Q: The target is a c-type cytochrome from Alloalcanivorax marinus.

Target sequence: MARALPDTLPALTADADTLDRGRDLYNDNCGICHGFSALGGGVVPDLRYLDEQGHQAFPAIVAGLYADKGMPSFAGDLSLEQVKAIHKYLIKRTGDLRRELQSAP

Starting binder: SPPTREYIKLHNRLKSLPMIRRKLVAMLKYKAHLLSKEGIAIIKMVLEKIRIYYPIFLAEKRALERKFPEVKKATQ

A model of the two together, with the target as the first chain:
Amino acid sequence: MARALPDTLPALTADADTLDRGRDLYNDNCGICHGFSALGGGVVPDLRYLDEQGHQAFPAIVAGLYADKGMPSFAGDLSLEQVKAIHKYLIKRTGDLRRELQSAP
Amino acid sequence: SPPTREYIKLHNRLKSLPMIRRKLVAMLKYKAHLLSKEGIAIIKMVLEKIRIYYPIFLAEKRALERKFPEVKKATQ
Repeated sequence: MARALPDTLPALTADADTLDRGRDLYNDNCGICHGFSALGGGVVPDLRYLDEQGHQAFPAIVAGLYADKGMPSFAGDLSLEQVKAIHKYLIKRTGDLRRELQSAP
Repeated sequence: SPPTREYIKLHNRLKSLPMIRRKLVAMLKYKAHLLSKEGIAIIKMVLEKIRIYYPIFLAEKRALERKFPEVKKATQ
């Protein structure tokens, strides 16, 4: 049973360089837990399915909002601009998945 | 170049994985009382993934160095 993607996503206003930087930052900092290229990793959430609240709280989540659930804080390691680039990459990945599912047989 | 680009990605990933490992180990050692049972299990699983993947990424980086020796200049 496929999980529901969010009905709405934040607007994606990013050039190719920002998306490339976000992809690299994601794979370097998030991928070991959340799956490289945002493809999921099992028991940790697949970030392509991040819901509206997760998008709104994304900087707080990266800064340690869910530390009790085992997600470390990156507040001292990633700048706000780096967190924004990761976030834009994830919005793109949800869009890619939506298009992929719409074209599946 | 595609080999140089891949080498830089591996180099950066091999730098970040020890940092992530150190954060997770510190959470288990010093903040276990703030973690749920599920959080502890996730941290241990991720530590195991780092243990498995780090040498694989290192081997890939070494293979690029052997095949394309010039890539080493990209990170010096």

Every structure and binding outcome here is computed rather than measured.

In the first trial, binder K9 lies near the target's like-charged R23, and I20 rests against target N29, I32 and F74. After K9D and I20G, does the binder bind more or less avidly?

A: Far less avidly, the prediction suggests, so the starting binder remains the working design. No reliable bound arrangement emerges. Glycine probably empties a hydrophobic contact and loosens the first helix, though K9D may share the blame.

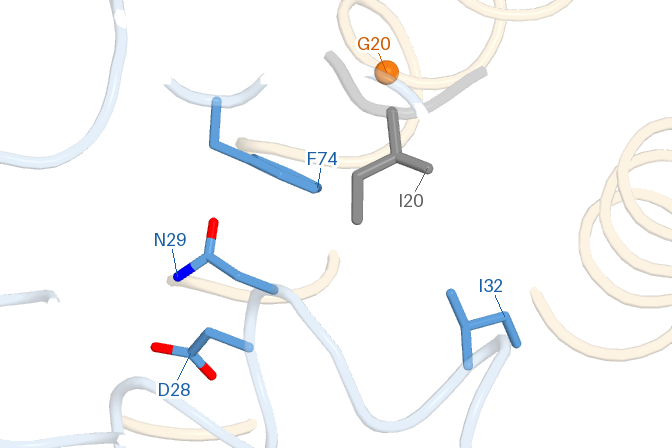
I20G laid onto the earlier design's pose near target N29, I32 and F74, with the old side chain gray, the new residue orange and the target blue. Each close-up shows one of several predicted models, with close polar atoms joined by dashes; the text follows the consensus of the predictions, so the two can differ.

Q: Binder loop residue L35 touches target D68, while K49 lies against target I32 and hydrogen-bonds to its backbone. What happens to binding with L35H and K49L?

A: Predicted binding stays about level, and neither mutation is kept. H35 hydrogen-bonds to the backbone of target A67 and D68, while L49 still touches I32 but loses the hydrogen bond. Gains and losses may cancel.

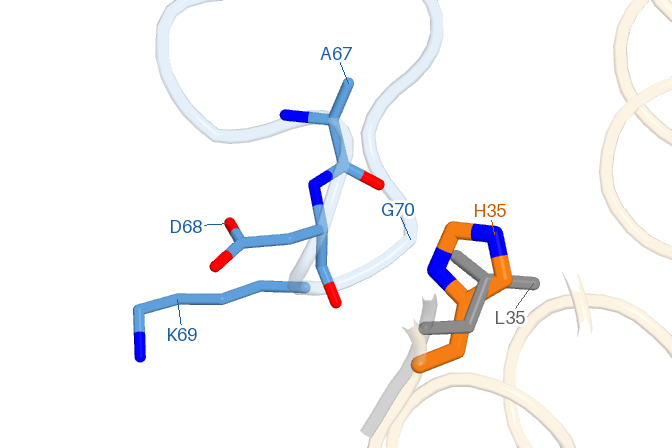
L35H beside target A67, D68, K69 and G70.

Q: Binder L24 meets target P72, and Y53 meets target I32. How would binding shift with L24W and Y53I?

A: It would likely weaken sharply, so both are dropped. The binder has no convincing placement. Tryptophan may be too bulky beside P72, or isoleucine too short to replace the tyrosine.

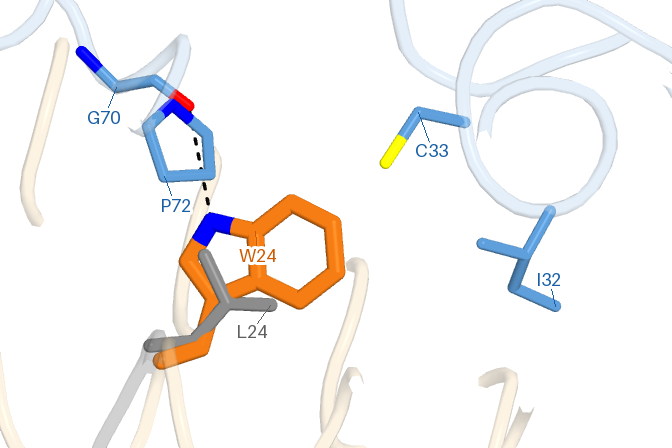
L24W with target I32, C33, G70 and P72.

Q: Binder L17 contacts target I32, and M27 lies across target A67, G70 and P72. After L17S and M27F, is binding more or less avid?

A: Much less avid in the prediction, and the pair is discarded. With no dependable complex to inspect, one guess is that serine gives up hydrophobic contact. Another is that a rigid ring cannot follow the target loop as methionine does.

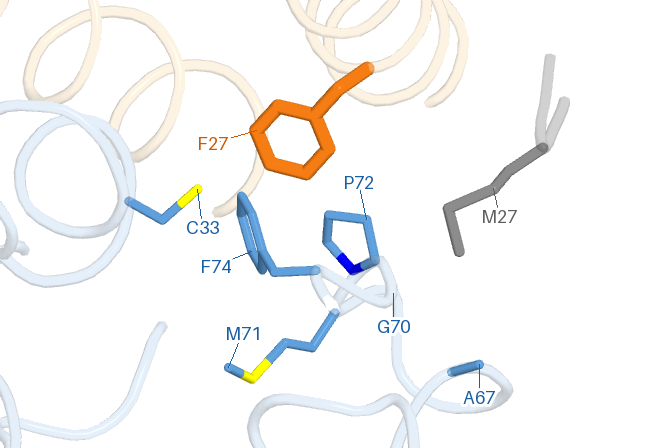
M27F laid onto the earlier design's pose, near target A67, G70, M71 and P72.

Q: Binder N12 grazes target D28, I20 sits among target N29, I32 and F74, and K49 holds target I32. What happens with N12E, I20Y and K49Y?

A: Computed binding falls steeply, leaving no trustworthy pose, and none is kept. Glutamate may be repelled by D28, and either tyrosine could crowd the surface around I32.

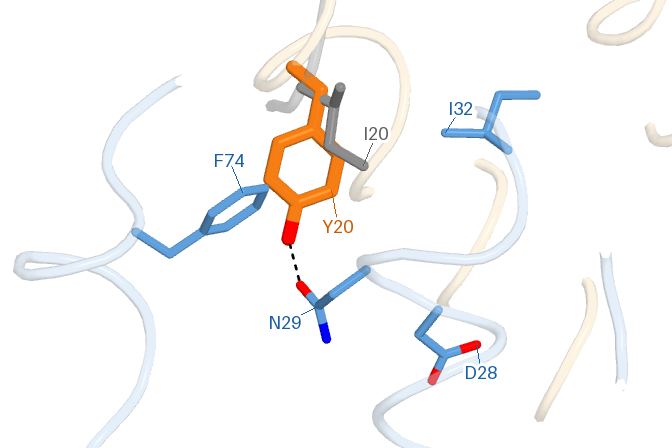
I20Y among target D28, N29, I32 and F74.

Q: Binder M19 leans on target F74, and M27 covers target A67, G70 and P72. How would binding shift with M19T and M27L?

A: It would likely weaken, so both methionines stay. T19 loses F74 and only brushes target D77, while L27 retains just P72. The shorter, branched side chains seem to lack the necessary reach.

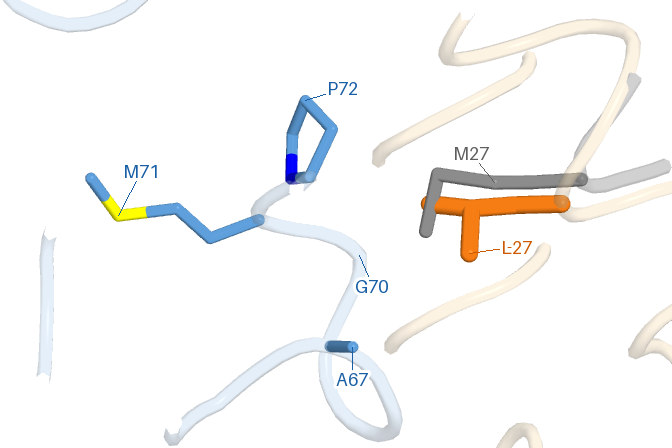
M27L beside target A67, G70, M71 and P72.

Q: Binder K23 lies along target P72 and F74, hydrogen-bonds to the S73 backbone and forms a salt bridge with D77. Binder M45 touches target V43. After K23M and M45S, does the binder hold more or less avidly?

A: Less avidly, by prediction, and neither is adopted. M23 keeps the packing but loses both polar interactions. S45 still touches V43, while binder Y53 slips off target I32. Losing lysine's charged tip is the likeliest cause, since methionine can imitate only its greasy stem, but the mutations are not separated.

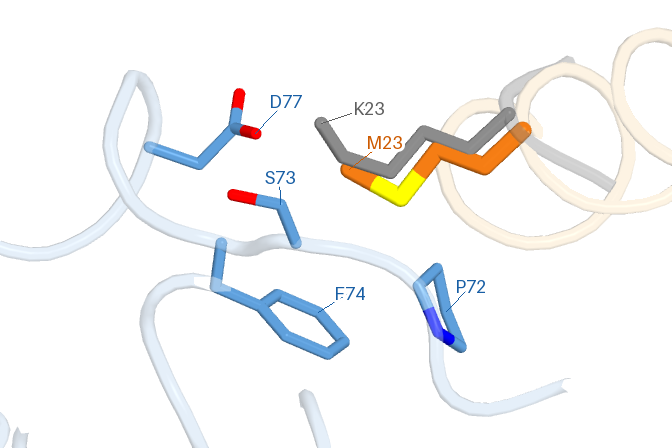
K23M with target P72, S73, F74 and D77.

Q: Binder N12 hardly reaches target D28, and K49 contacts target I32 and its backbone. What happens with N12R and K49R?

A: Predicted binding increases, and both enter the working design. R12 packs against target D24 and D28 and forms salt bridges with them. R49 keeps its hold on I32 and adds hydrogen bonds to the backbone of target C33 and G41. Arginine's reach and broad charged tip plausibly suit both acidic side chains and backbone carbonyls, so either mutation could be responsible.

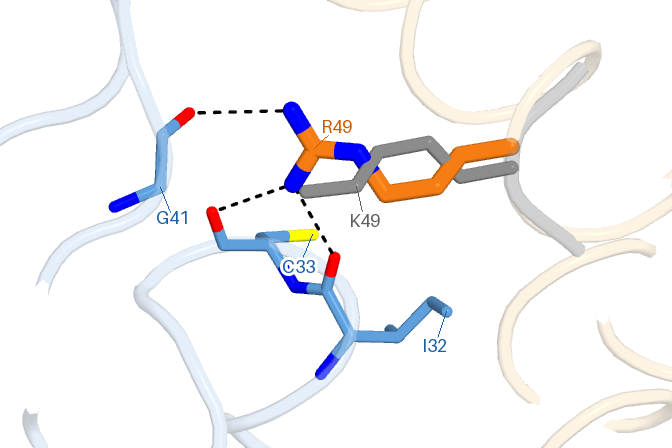
K49R with target I32, C33 and G41.

Q: Binder L17 rests on target I32, and G39, in the second helix, skims target D68, K69 and G70. How would binding shift with L17Y and G39T?

A: It is predicted to strengthen, and both carry forward. Y17 still rests on I32 and T39 only skims K69 and G70, so their own contacts explain little. Elsewhere, binder K31 gains a salt bridge with target D68, M19 settles against target F74 and D77, and K9 is no longer near target R23. Binder L35 and S36 give up contacts with D68. A small repositioning may account for the gain.

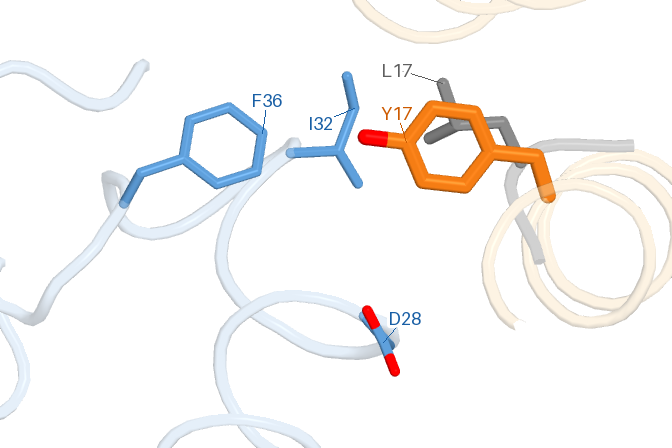
L17Y near target D28, I32 and F36.

Q: Binder R13 now forms a salt bridge with target D28, K23 engages target P72, S73, F74 and D77, and M27 spans target A67, G70 and P72. After R13Y, K23I and M27I, is binding more or less avid?

A: Far less avid, as modelled, and the working design stands. No credible complex forms. Removing salt-bridging side chains while putting branched isoleucines against the target loop probably costs too much.

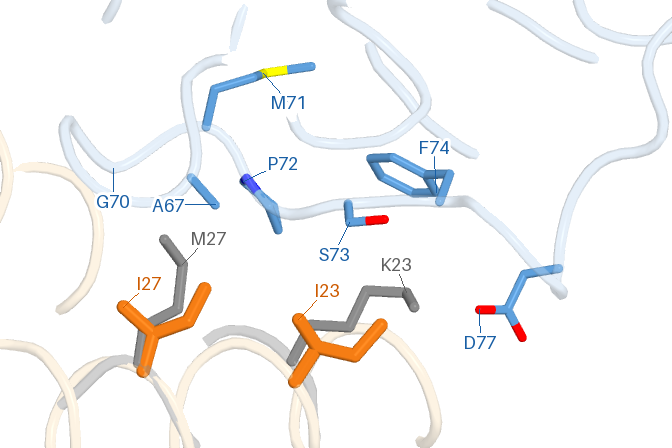
K23I and M27I laid onto the earlier design's pose, near target A67, G70, P72, F74 and D77.

Q: Binder R13 and K23 pair with target D28 and D77, and I20 sits by target N29 and F74. What happens with R13L, I20W and K23V?

A: Expected binding drops greatly, and all three are discarded. The binder's placement becomes uncertain. The same charges are lost, and tryptophan may overfill the space at position 20. Every replacement of I20 has fared badly, though always alongside other mutations.

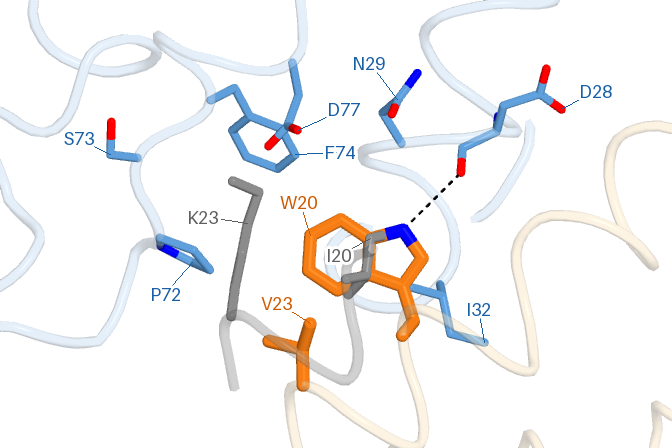
I20W and K23V with target N29, I32, P72, F74 and D77.

Q: Binder L35 now touches target K69, while binder P55 and F68 make no lasting target contact. How would binding shift with L35F, P55A and F68H?

A: It would probably strengthen, according to the prediction, and all three join the working design. F35 spreads across target D68, K69 and G70, while A55 and H68 stay off the interface. The broader ring may cover that loop better, but removing a proline from the second helix could also steady the binder.

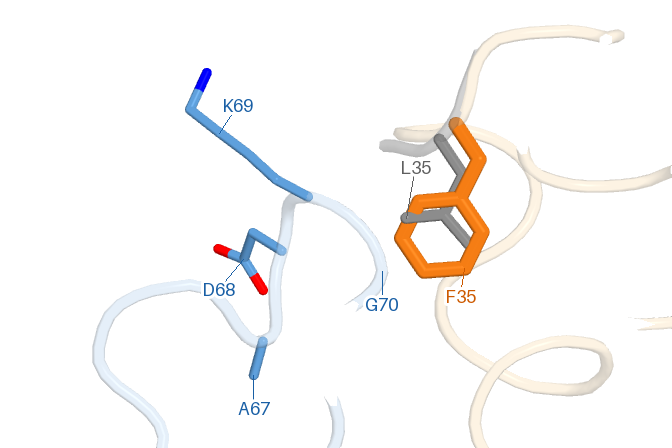
L35F against target A67, D68, K69 and G70.

Q: Binder R13 and K31 form salt bridges with target D28 and D68, and Y17 lies on target I32. After R13V, Y17E and K31Y, does the binder bind more or less avidly?

A: Much less avidly, the prediction says, so none is retained. Both salt bridges vanish. V13 only grazes target N27 and D28, E17 scarcely meets target I32 and F36, and Y31 finds no stable partner. Removing positive charges and adding a negative one probably suits this acidic surface poorly.

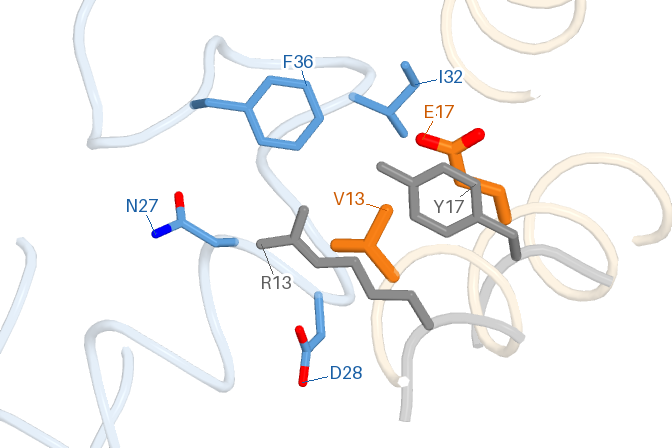
R13V and Y17E near target N27, D28, I32 and F36.

Q: Binder K31 pairs with target D68, and I42 touches target V43. What happens with K31T and I42R?

A: Predicted binding stays roughly put, as does the working design. T31 loses the salt bridge and just brushes target A67, while R42 still packs against V43. Binder V46 and I50 gain contacts with target V43 and I32, respectively. The bridge may be dispensable, or the new packing may offset its loss.

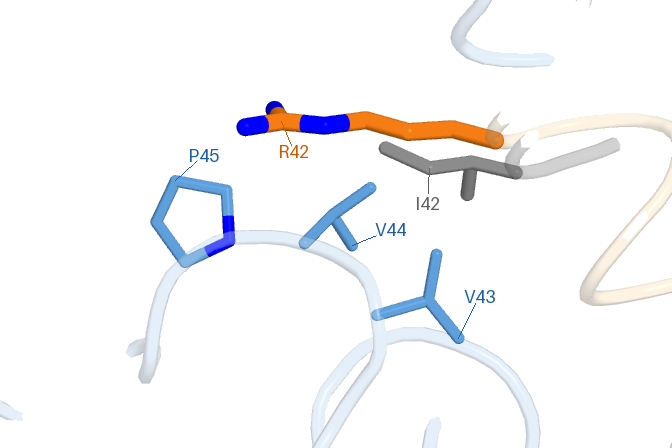
I42R beside target V43, V44 and P45.

Q: Binder S16 hydrogen-bonds to the backbone of target D28, M27 covers target A67, G70 and P72, and L34 touches target D68. How would binding shift with S16G, M27A and L34F?

A: It would likely weaken, and the set is dropped. G16 and A27 lose steady contact with the target, while F34 still meets D68. Binder R12 also lets go of target D24, and I20 of target F74. The two shortened side chains look like the main cost.

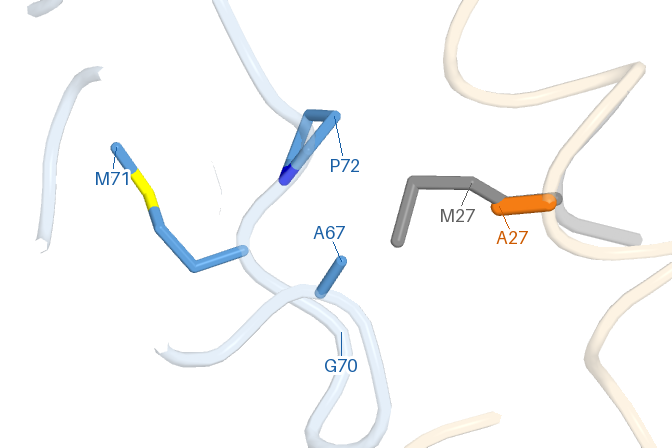
M27A with target A67, G70, M71 and P72.

Q: Binder L34 lies against target D68, and R49 now rests on target I32 without its earlier hydrogen bonds. After L34F and R49N, is binding more or less avid?

A: Apparently neither: predicted binding looks about unchanged, and the pair is not kept. F34 retains D68, N49 hardly reaches I32, and binder I50 gains contact with I32, perhaps compensating. This suggests that R49 is not essential, and that S16G or M27A caused the previous trial's loss.

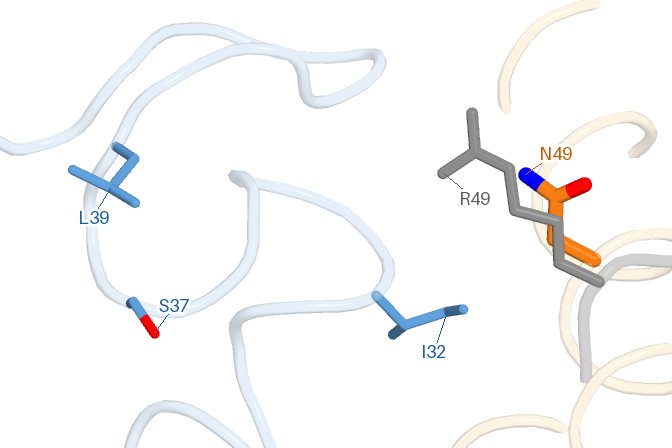
R49N near target I32, S37 and L39.

Q: Which design comes out best overall?

A: The one carrying N12R, L17Y, L35F, G39T, K49R, P55A and F68H. It is predicted to bind far better than the starting binder, with a confidently modelled interface.

Final sequence: SPPTREYIKLHRRLKSYPMIRRKLVAMLKYKAHLFSKETIAIIKMVLERIRIYYAIFLAEKRALERKHPEVKKATQ

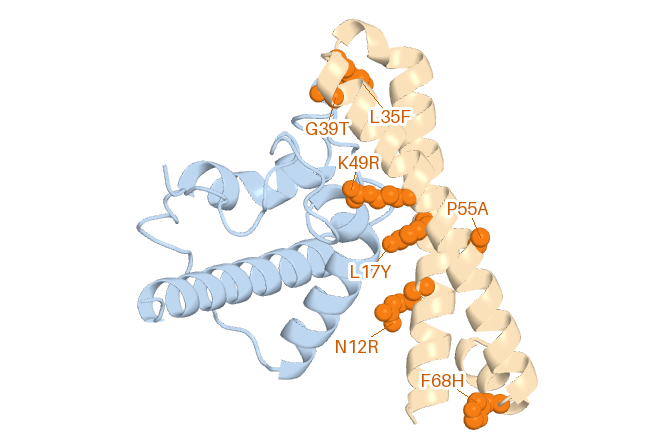
The whole final complex, with the target pale blue, the binder pale orange and side chains that differ from the start as orange spheres.

Q: What does this target want from a binder?

A: The predictions favor a first helix that combines positive charge with closely fitted hydrophobic side chains, though mutations came in groups and individual roles are inferred. Arginines at binder positions 12 and 13 face the target's acidic D24 and D28 patch, with S16 bonding to the D28 backbone. Lysine at 23 packs along the target's P72 to F74 stretch and reaches D77.

For packing, they favor binder isoleucine at 20 and methionine at 19 against target F74, leucine at 24 on target P72, and flexible methionine at 27 across target A67, G70 and P72. Binder Y17, V46 and Y53 cover target I32, and an aromatic ring at 35 suits the target's D68 to G70 loop. Binder positions 31, 34, 42 and 49 appear more forgiving.

The predictions argue against stripping positive charge from 13 and 23, adding acidic residues to the first helix's binding face, greatly resizing I20, enlarging L24, or exchanging M27 for something shorter, branched or rigid.